The target was the DNA repair protein RadC from Bacteroidota.

Target sequence: MDSFNITKVSEISLSYRSKVAAKDRPKITSSKDAYQLLHATWDKERIELQEQFVILLLSQSNRVLGKVLLSSGTTSGTTIDLKFIIVAAAKANAQGLILSHNHPSGNTNPSRADRDLTDKIRAACQIISVTLLDHVIVTPHDGYSSFADEGWI

Starting minibinder sequence: MKLDLSKLTGEQVAGFEQLFRMLAAEARAENGDGEVTEAQLAEILEVMDIAFALFMPNEAPKRGRERRRARNAGQEEIPEELLTPAERYFPDRR

Structure prediction before any mutation:
């Protein structure tokens, strides 16, 4: 995993603003909304091959401020850098966050590591007054699950 | 921004301490449970300064007052612009 670098987060925030005007930002108010955006924009070459962790940063009005790739590759433990999440949320002025990752196998059930990671990120978000709204597991085809829908969050 | 804990409540101070411990624990894990390096500590402190900007009370109290005012007036429905992201995502949990 790469070392944390605050300048990487700053570049992401600036790049996001230059690409999409506020009025055109998607609004996410359900797991279905989140899934549709995540699946439609997921890296098609990797969705079947390796796990990737992606977050959506949301405004106070649930509009998407940015989509950020947190990690890529196979992992049996957490590779998620809390520092990166905190800085990305701050730079985007985010009020909500949706965590996601894909299961290349098509299995929509979270692992114990997925649950533990979600709890950790939720705790960090609460401290900085950002709401972790959901954790969406995406699969290559039609399947997905939502921690929010299943009551795991 | 320079971190100034004197402006935080006791709960906010505890939250900052917990966040620091979480970040330090991750840094130690990266070193095989070794000590946090100077470079890692510098990164953690920079992140804490950024997180402090998120804690600064300037918008949350205003929304809280407006929402309490609506509740105290007996309104069952909170205006859309006052809803939190969670309330929009979880309408049954309002």
């Amino acid at each position: 995993m790469d070392s944390f670098n605050i300048t990487k987060v700053s570049e992401i925030s600036l790049s996001y603003r230059s690409k999409v005007a506020a009025k055109d930002r998607p609004k996410i108010t359900s797991s279905k909304d989140a899934y549709q955006l995540l699946h439609a924009t997921w890296d098609k070459e990797r969705i079947e091959l390796q796990e990737q962790f992606v977050i959506l940063l949301l405004s106070q009005s649930n509009r998407v401020l940015g989509k950020v790739l947190l990690s890529s590759g196979t992992t049996s433990g957490t590779t998620i850098d809390l520092k990166f999440i905190i800085v990305a949320a701050a730079k985007a002025n985010a009020q909500g966050l949706i965590l996601s990752h894909n299961h290349p196998s098509g299995n929509t059930n979270p692992s114990r590591a997925d649950r533990d990671l979600t709890d950790k990120i939720r705790a960090a978000c609460q401290i900085i007054s950002v709401t972790l709204l959901d954790h969406v597991i995406v699969t290559p085809h039609d399947g997905y699950s939502s921690f929010a829908d299943e009551g795991w969050i | 921004m320079k971190l100034d804990l004197s402006k935080l409540t006791g709960e906010q101070v505890a939250g900052f301490e917990q966040l620091f411990r979480m970040l330090a624990a991750e840094a130690r894990a990266e070193n095989g449970d070794g000590e946090v390096t100077e470079a890692q500590l510098a990164e953690i402190l920079e992140v804490m300064d950024i997180a402090f900007a998120l804690f600064m009370p300037n918008e949350a109290p205003k929304r809280g007052r407006e929402r309490r005012r609506a509740r105290n007036a007996g309104q069952e429905e909170i205006p859309e612009e006052l809803l939190t992201p969670a309330e929009r995502y979880f309408p049954d949990r309002r």

Nothing was measured in the lab: every structure and every outcome was a computed prediction.

The first trial was Arg88Ile, in the binder's third helix. The arginine had packed against target Ser61 and Asn62 and hydrogen-bonded to Asn62 and the Gln60 backbone, close to the like charge of Lys27. Predicted binding was about flat against the starting design, which was retained. Isoleucine lay against target Thr29, Ser61 and Asn62, so packing and relief from repulsion may have offset the lost hydrogen bonds.

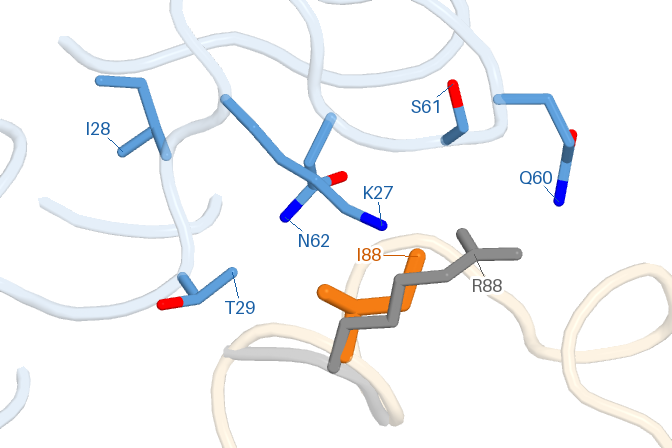
Arg88Ile near target Lys27, Thr29, Ser61 and Asn62, with the old side chain gray, the new one orange and target residues blue. These views use one predicted model apiece and draw its polar contacts as dashes; the text follows the consensus of the predictions, so the two can differ.

Leu82Asp/Phe90Tyr changed two binder loop residues: the leucine had no steady contact, while the phenylalanine rested on target Leu133 and Ala148. The pair gave a stronger predicted binder and was carried forward. Asp82 remained free, Tyr90 packed against target Ala148, and binder Arg93 gained hydrogen bonds to the backbone of target Ala148 and Ile153. A better-anchored tail may explain the gain, though neither mutation can be credited alone.

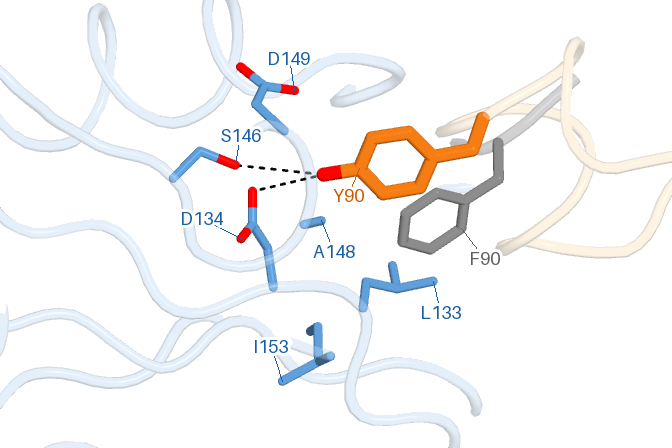
Phe90Tyr beside target Leu133, Ala148, Asp149 and Ile153.

Tyr89His replaced a third-helix ring that sat among target Ile28, Thr29, Ser30, Ile98, Leu133 and Asp134, hydrogen-bonding to Asp134 and the Ser31 backbone. The complex was predicted to form less readily than with the best design so far. Histidine held no steady contact and the binder shifted, probably because the shorter side chain could neither fill the site nor reach its polar partners.

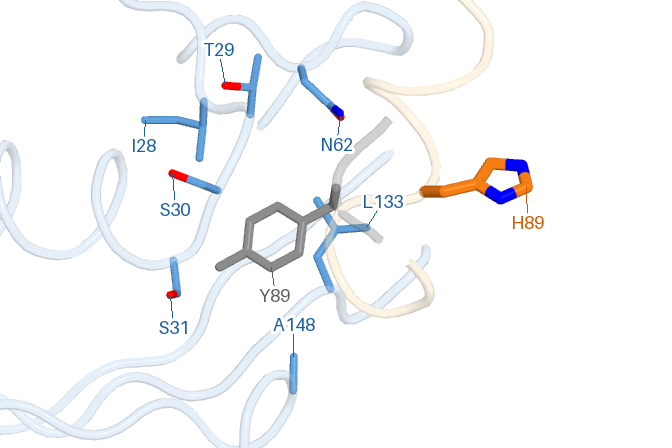
Tyr89His with target Ile28, Thr29, Ser30, Ser31 and Leu133.

Next came Glu26Pro/Glu46Asn. Glu26, in the binder's first helix, had formed a salt bridge with target Lys120 and both packed against Leu82 and hydrogen-bonded to its backbone; Glu46, in the second helix, only grazed target Ile6. With both in place, predicted engagement was far worse, and no reliable pose emerged. Proline plausibly disrupted the helix as well as removing those interactions, but the mutations were not tested separately.

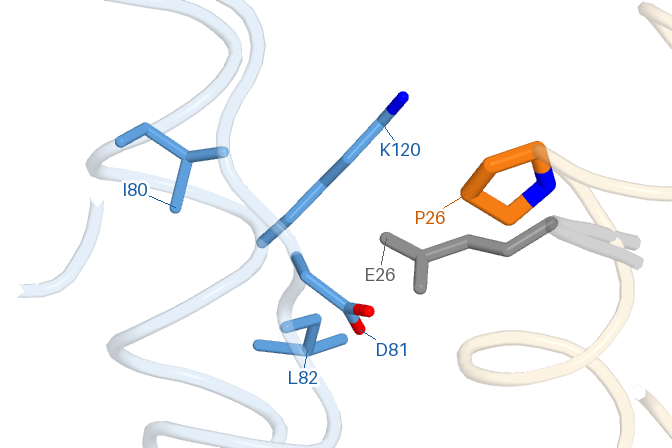
Glu26Pro near target Ile80, Asp81, Leu82 and Lys120.

Ala86Trp enlarged a third-helix residue that just brushed target Thr131 and Leu133. Predicted binding went down. Tryptophan contacted target Ile28 through Ser31, Ile98, Leu133 and Asp134, essentially the site that binder Tyr89 had used. The pose shifted, and binder Glu80 lost its salt bridge to target Lys27. The large ring apparently won its contacts at the expense of the surrounding fit.

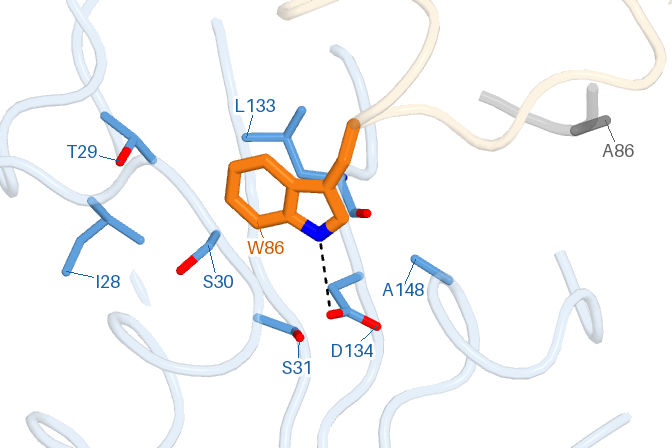
Ala86Trp, with the binders superimposed, near target Ile28 through Ser31, Leu133 and Asp134.

Leu23Asp altered a first-helix leucine nestled against target Leu82, Lys83 and Ile86. The swap left a far weaker predicted binder. Asp23 formed a salt bridge with target Lys120 in a shifted pose, while binder Leu19 came off target Ile86 and binder Met22 off target Ala124. Burying a carboxylate is costly, which likely drove the helix from its hydrophobic seat.

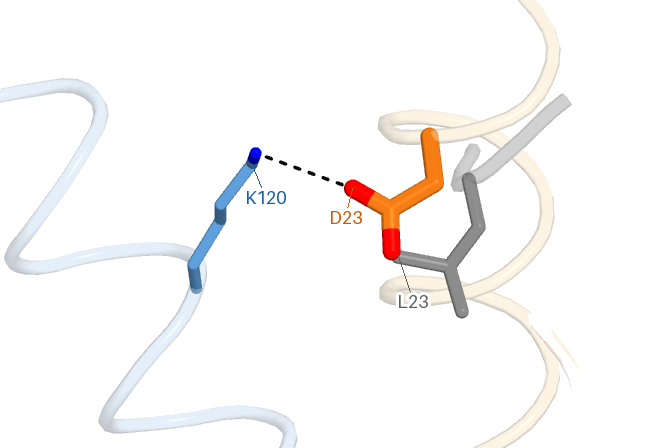
Leu23Asp, with the binders superimposed, beside target Lys120.

Lys62Leu changed a second-helix residue with no lasting target contact. The complex was expected to form about as readily, and the mutation was not kept. Leucine merely skimmed target Gln60, presumably burying too little surface to matter.

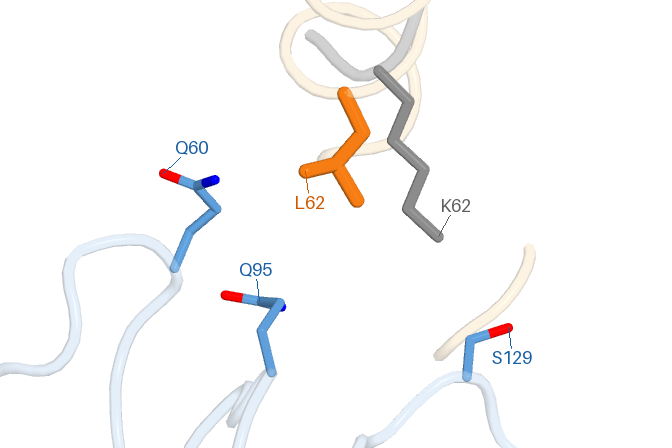
Lys62Leu near target Gln60, Gln95 and Ser129.

Leu19Tyr replaced a first-helix side chain lying against target Ile86 and Ile127. Modelled engagement was far worse than for the best design so far. The variant could not be placed with confidence, so its contacts were unknown, but the bulky ring and its hydroxyl probably did not fit this aliphatic patch.

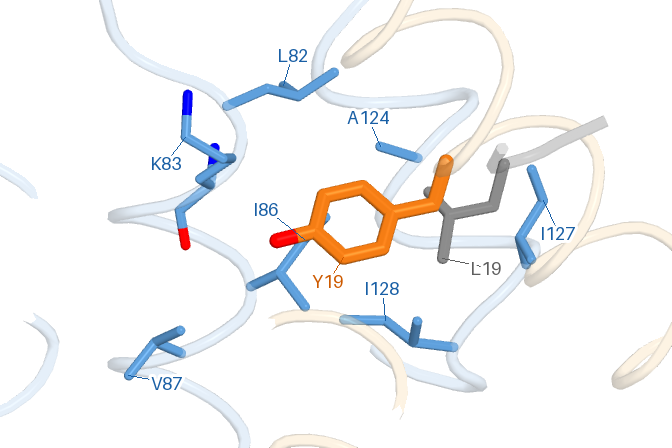
Leu19Tyr, overlaid on the earlier pose, among target Leu82, Ile86, Ala124 and Ile127.

Arg88Ala removed the binder side chain that reached target Gln60, Ser61 and Asn62. Computed binding fell. Alanine made only glancing contact with target Thr29 and Asn62. Since isoleucine had been tolerated, the likely problem was losing the packing and the hydrogen bonds together.

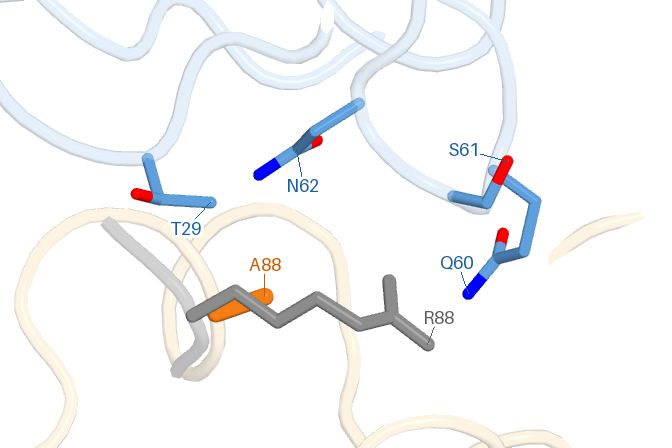
Arg88Ala with target Thr29, Gln60, Ser61 and Asn62.

Asp92Gly changed a residue in the binder's tail that had no stable contact with the target. It made a stronger predicted binder and became the best design so far. Glycine had no steady contact either, and binder Phe55 traded target Ile127 for Ser129. The contacts did not explain the gain; extra backbone freedom or the loss of a negative charge may have helped.

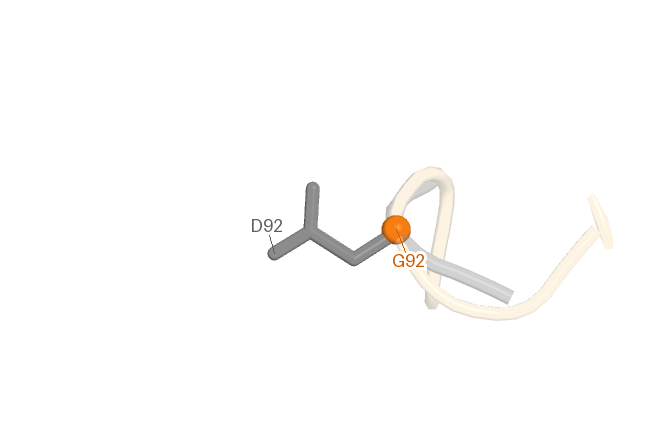
Asp92Gly, with no target residue close enough to draw.

Tyr90Asn shortened a binder residue that by then packed against target Leu133 and Ala148 and hydrogen-bonded to the Leu133 backbone. The complex was predicted to form less readily. Asn90 made just a main-chain hydrogen bond with target Thr29, suggesting that the aromatic packing offered by phenylalanine or tyrosine mattered here.

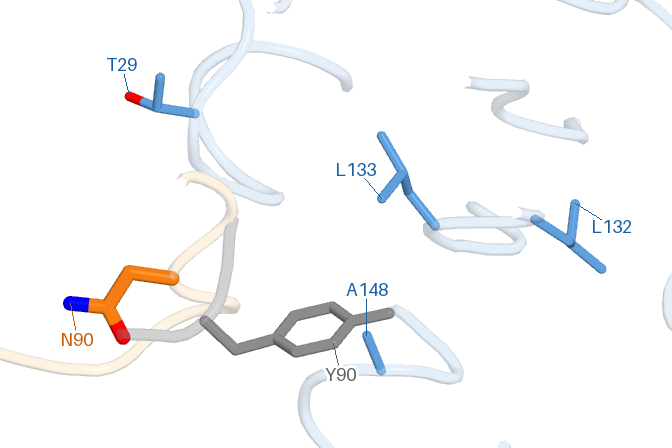
Tyr90Asn near target Thr29, Leu132, Leu133 and Ala148.

Pro61Arg replaced a second-helix proline that made no consistent target contact. With it in place, predicted engagement was far better, and the mutation was carried forward. The arginine only brushed target Asn93 and Gln95, but elsewhere binder Phe16 reached target Ile127, and target Lys83 gained a salt bridge from binder Glu30 and packing from binder Glu43. Removing the proline may have regularized the helix and seated the whole binder better.

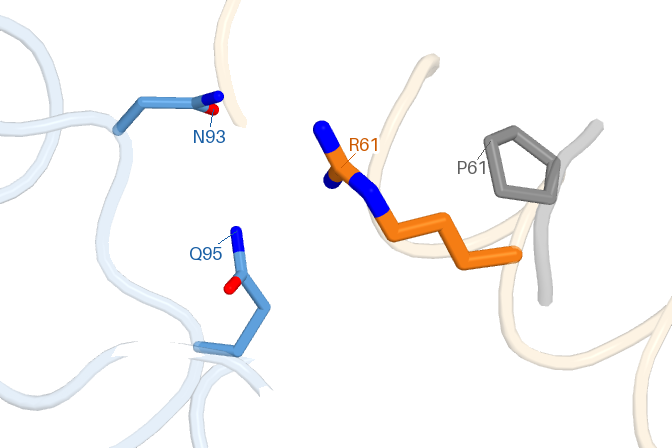
Pro61Arg beside target Asn93 and Gln95.

In Leu54Ala/Arg88Tyr, the second-helix leucine had filled a patch formed by target Ala89, Ala90, Asn93, Ile128 and Val130, while the arginine held the target's Gln60 to Asn62 loop. Predicted binding dropped. Ala54 reached only target Ala90, and Tyr88 lay against target Lys27, Ser61 and Asn62 without hydrogen bonds. Lost hydrophobic bulk at 54 was a plausible cause, although the tyrosine could also have contributed.

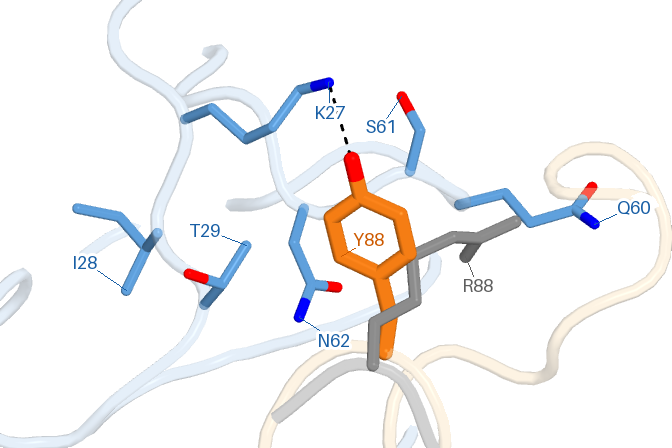
Arg88Tyr with target Lys27, Gln60, Ser61 and Asn62.

Val47Ile added a carbon to a second-helix residue touching target Lys83 and Ile86. The result was an about equally good predicted binder and was not adopted. Isoleucine met the same partners, so the extra bulk seemed to fit without adding anything.

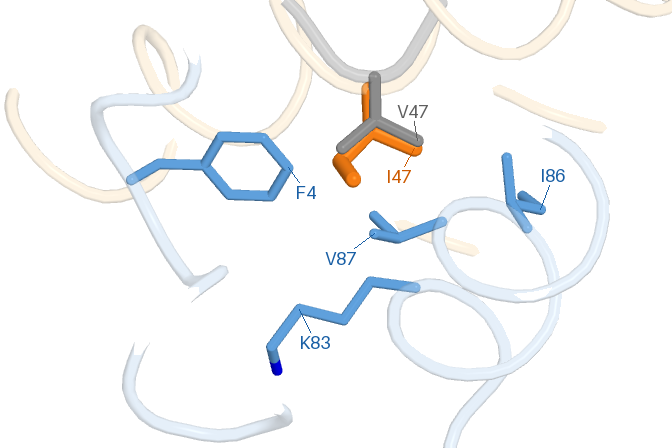
Val47Ile near target Phe4, Lys83, Ile86 and Val87.

Glu43Asp/Arg88Lys conserved both charges; the glutamate had leaned on target Lys83, and the arginine on the target's Gln60 to Asn62 loop. The complex was expected to form about as readily, and the pair was set aside. Asp43 had no steady contact, while Lys88 kept only the hydrogen bond to the target Gln60 backbone. Taken with isoleucine and alanine, this suggested that either packing or a hydrogen bond could suffice at 88.

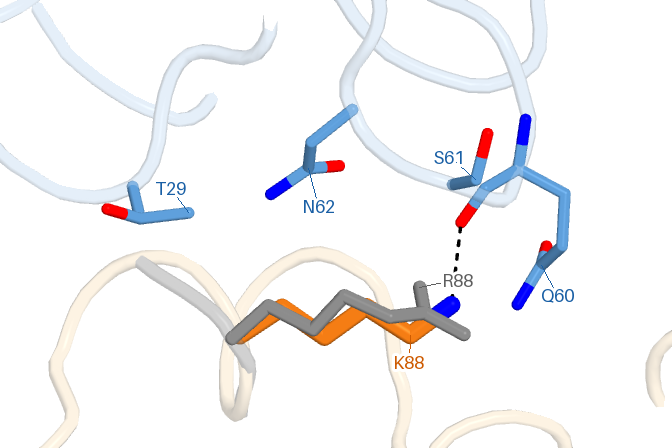
Arg88Lys beside target Thr29, Gln60, Ser61 and Asn62.

Leu54Ile revisited the binder leucine lying on target Ala89, Ala90, Asn93, Ile128 and Val130. Modelled engagement roughly matched that of the best design so far, which stayed unchanged. Isoleucine retained target Ala89, Ala90 and Ile128, apparently enough of this hydrophobic patch.

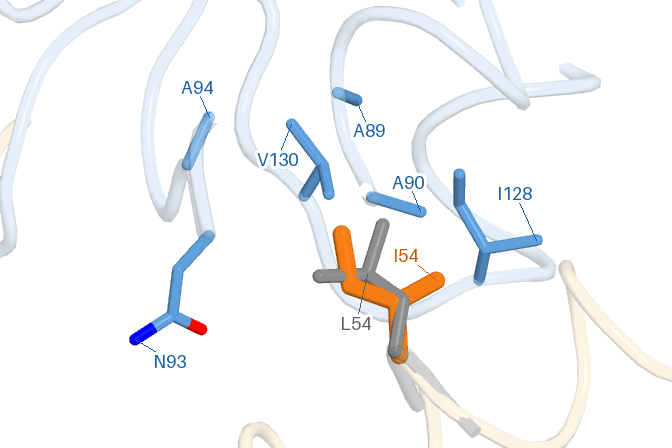
Leu54Ile among target Ala89, Ala90, Asn93, Ile128 and Val130.

Thr84Ser trimmed a binder loop residue in faint contact with target Gln60. Predicted binding was about level, and threonine stayed. Serine touched Gln60 just as lightly, and binder Arg88 lost its hydrogen bond to target Asn62, which again appeared dispensable.

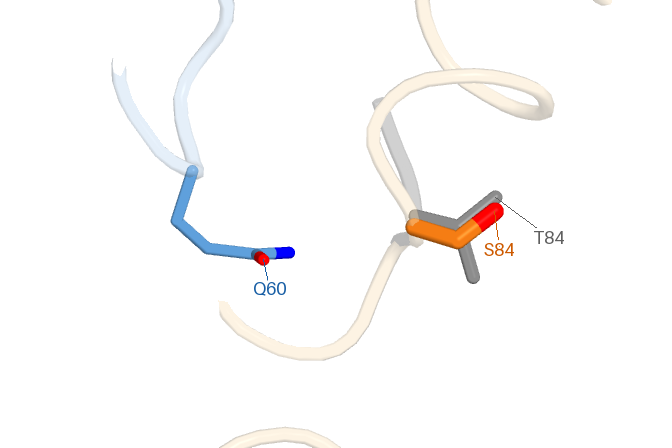
Thr84Ser next to target Gln60.

Glu30Gln neutralized the first-helix residue that formed a salt bridge with target Lys83. The swap left an about equally good predicted binder and was not kept. Glutamine scarcely reached the lysine, suggesting that the bridge contributed little, as is common for ion pairs exposed to water.

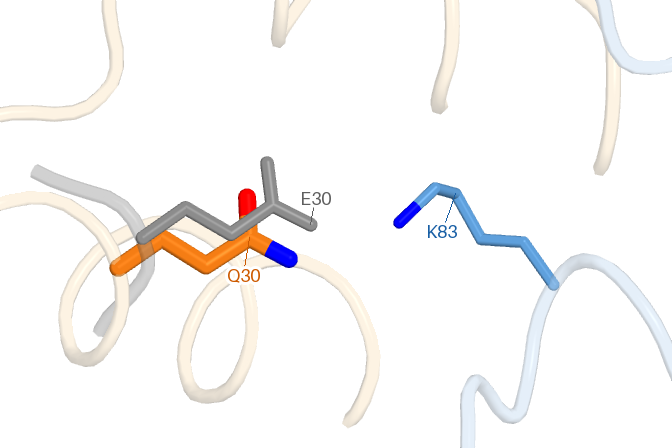
Glu30Gln next to target Lys83.

The best design overall carried Pro61Arg/Leu82Asp/Phe90Tyr/Asp92Gly. It was predicted to bind far better than the start, with a confidently modelled interface.

Final sequence: MKLDLSKLTGEQVAGFEQLFRMLAAEARAENGDGEVTEAQLAEILEVMDIAFALFMPNEARKRGRERRRARNAGQEEIPEEDLTPAERYYPGRR

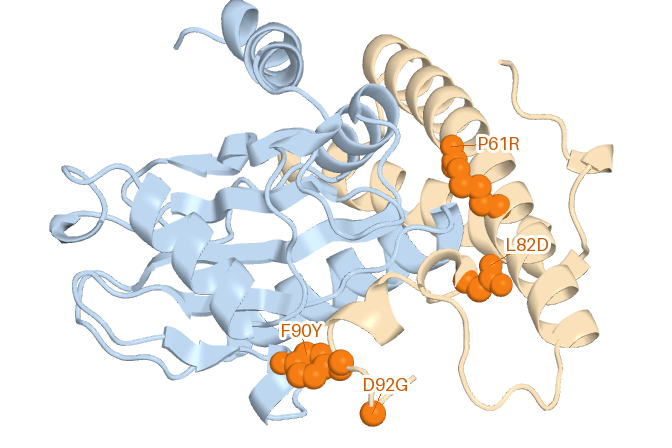
The whole final complex, with the target pale blue, the binder pale orange and side chains that differ from the start as orange spheres.

The predictions favored a binder that held two regions of RadC. On the target's helical face, around Leu82, Ile86, Ala90, Ile127 and Ile128, they favored aliphatic side chains: leucine at binder positions 19 and 23, valine or isoleucine at 47, and leucine or isoleucine at 54. Binder Glu26 paired with target Lys120 alongside, though it was never changed alone. In the second region, they favored tyrosine at binder position 89, linking target Ser31 and Asp134, an aromatic ring at 90 against target Ala148, a small residue at 86, and a side chain at 88 long enough to reach the target's Gln60 to Asn62 loop.

Away from the main contacts, the predictions preferred arginine to proline at binder position 61 and glycine to aspartate at 92, and were indifferent to the mutations tried at 30, 62 and 84. They argued against a negative charge at 23, bulky rings at 19 or 86, smaller polar residues at 89 or 90, alanine at 88 and, probably, proline within the first two helices.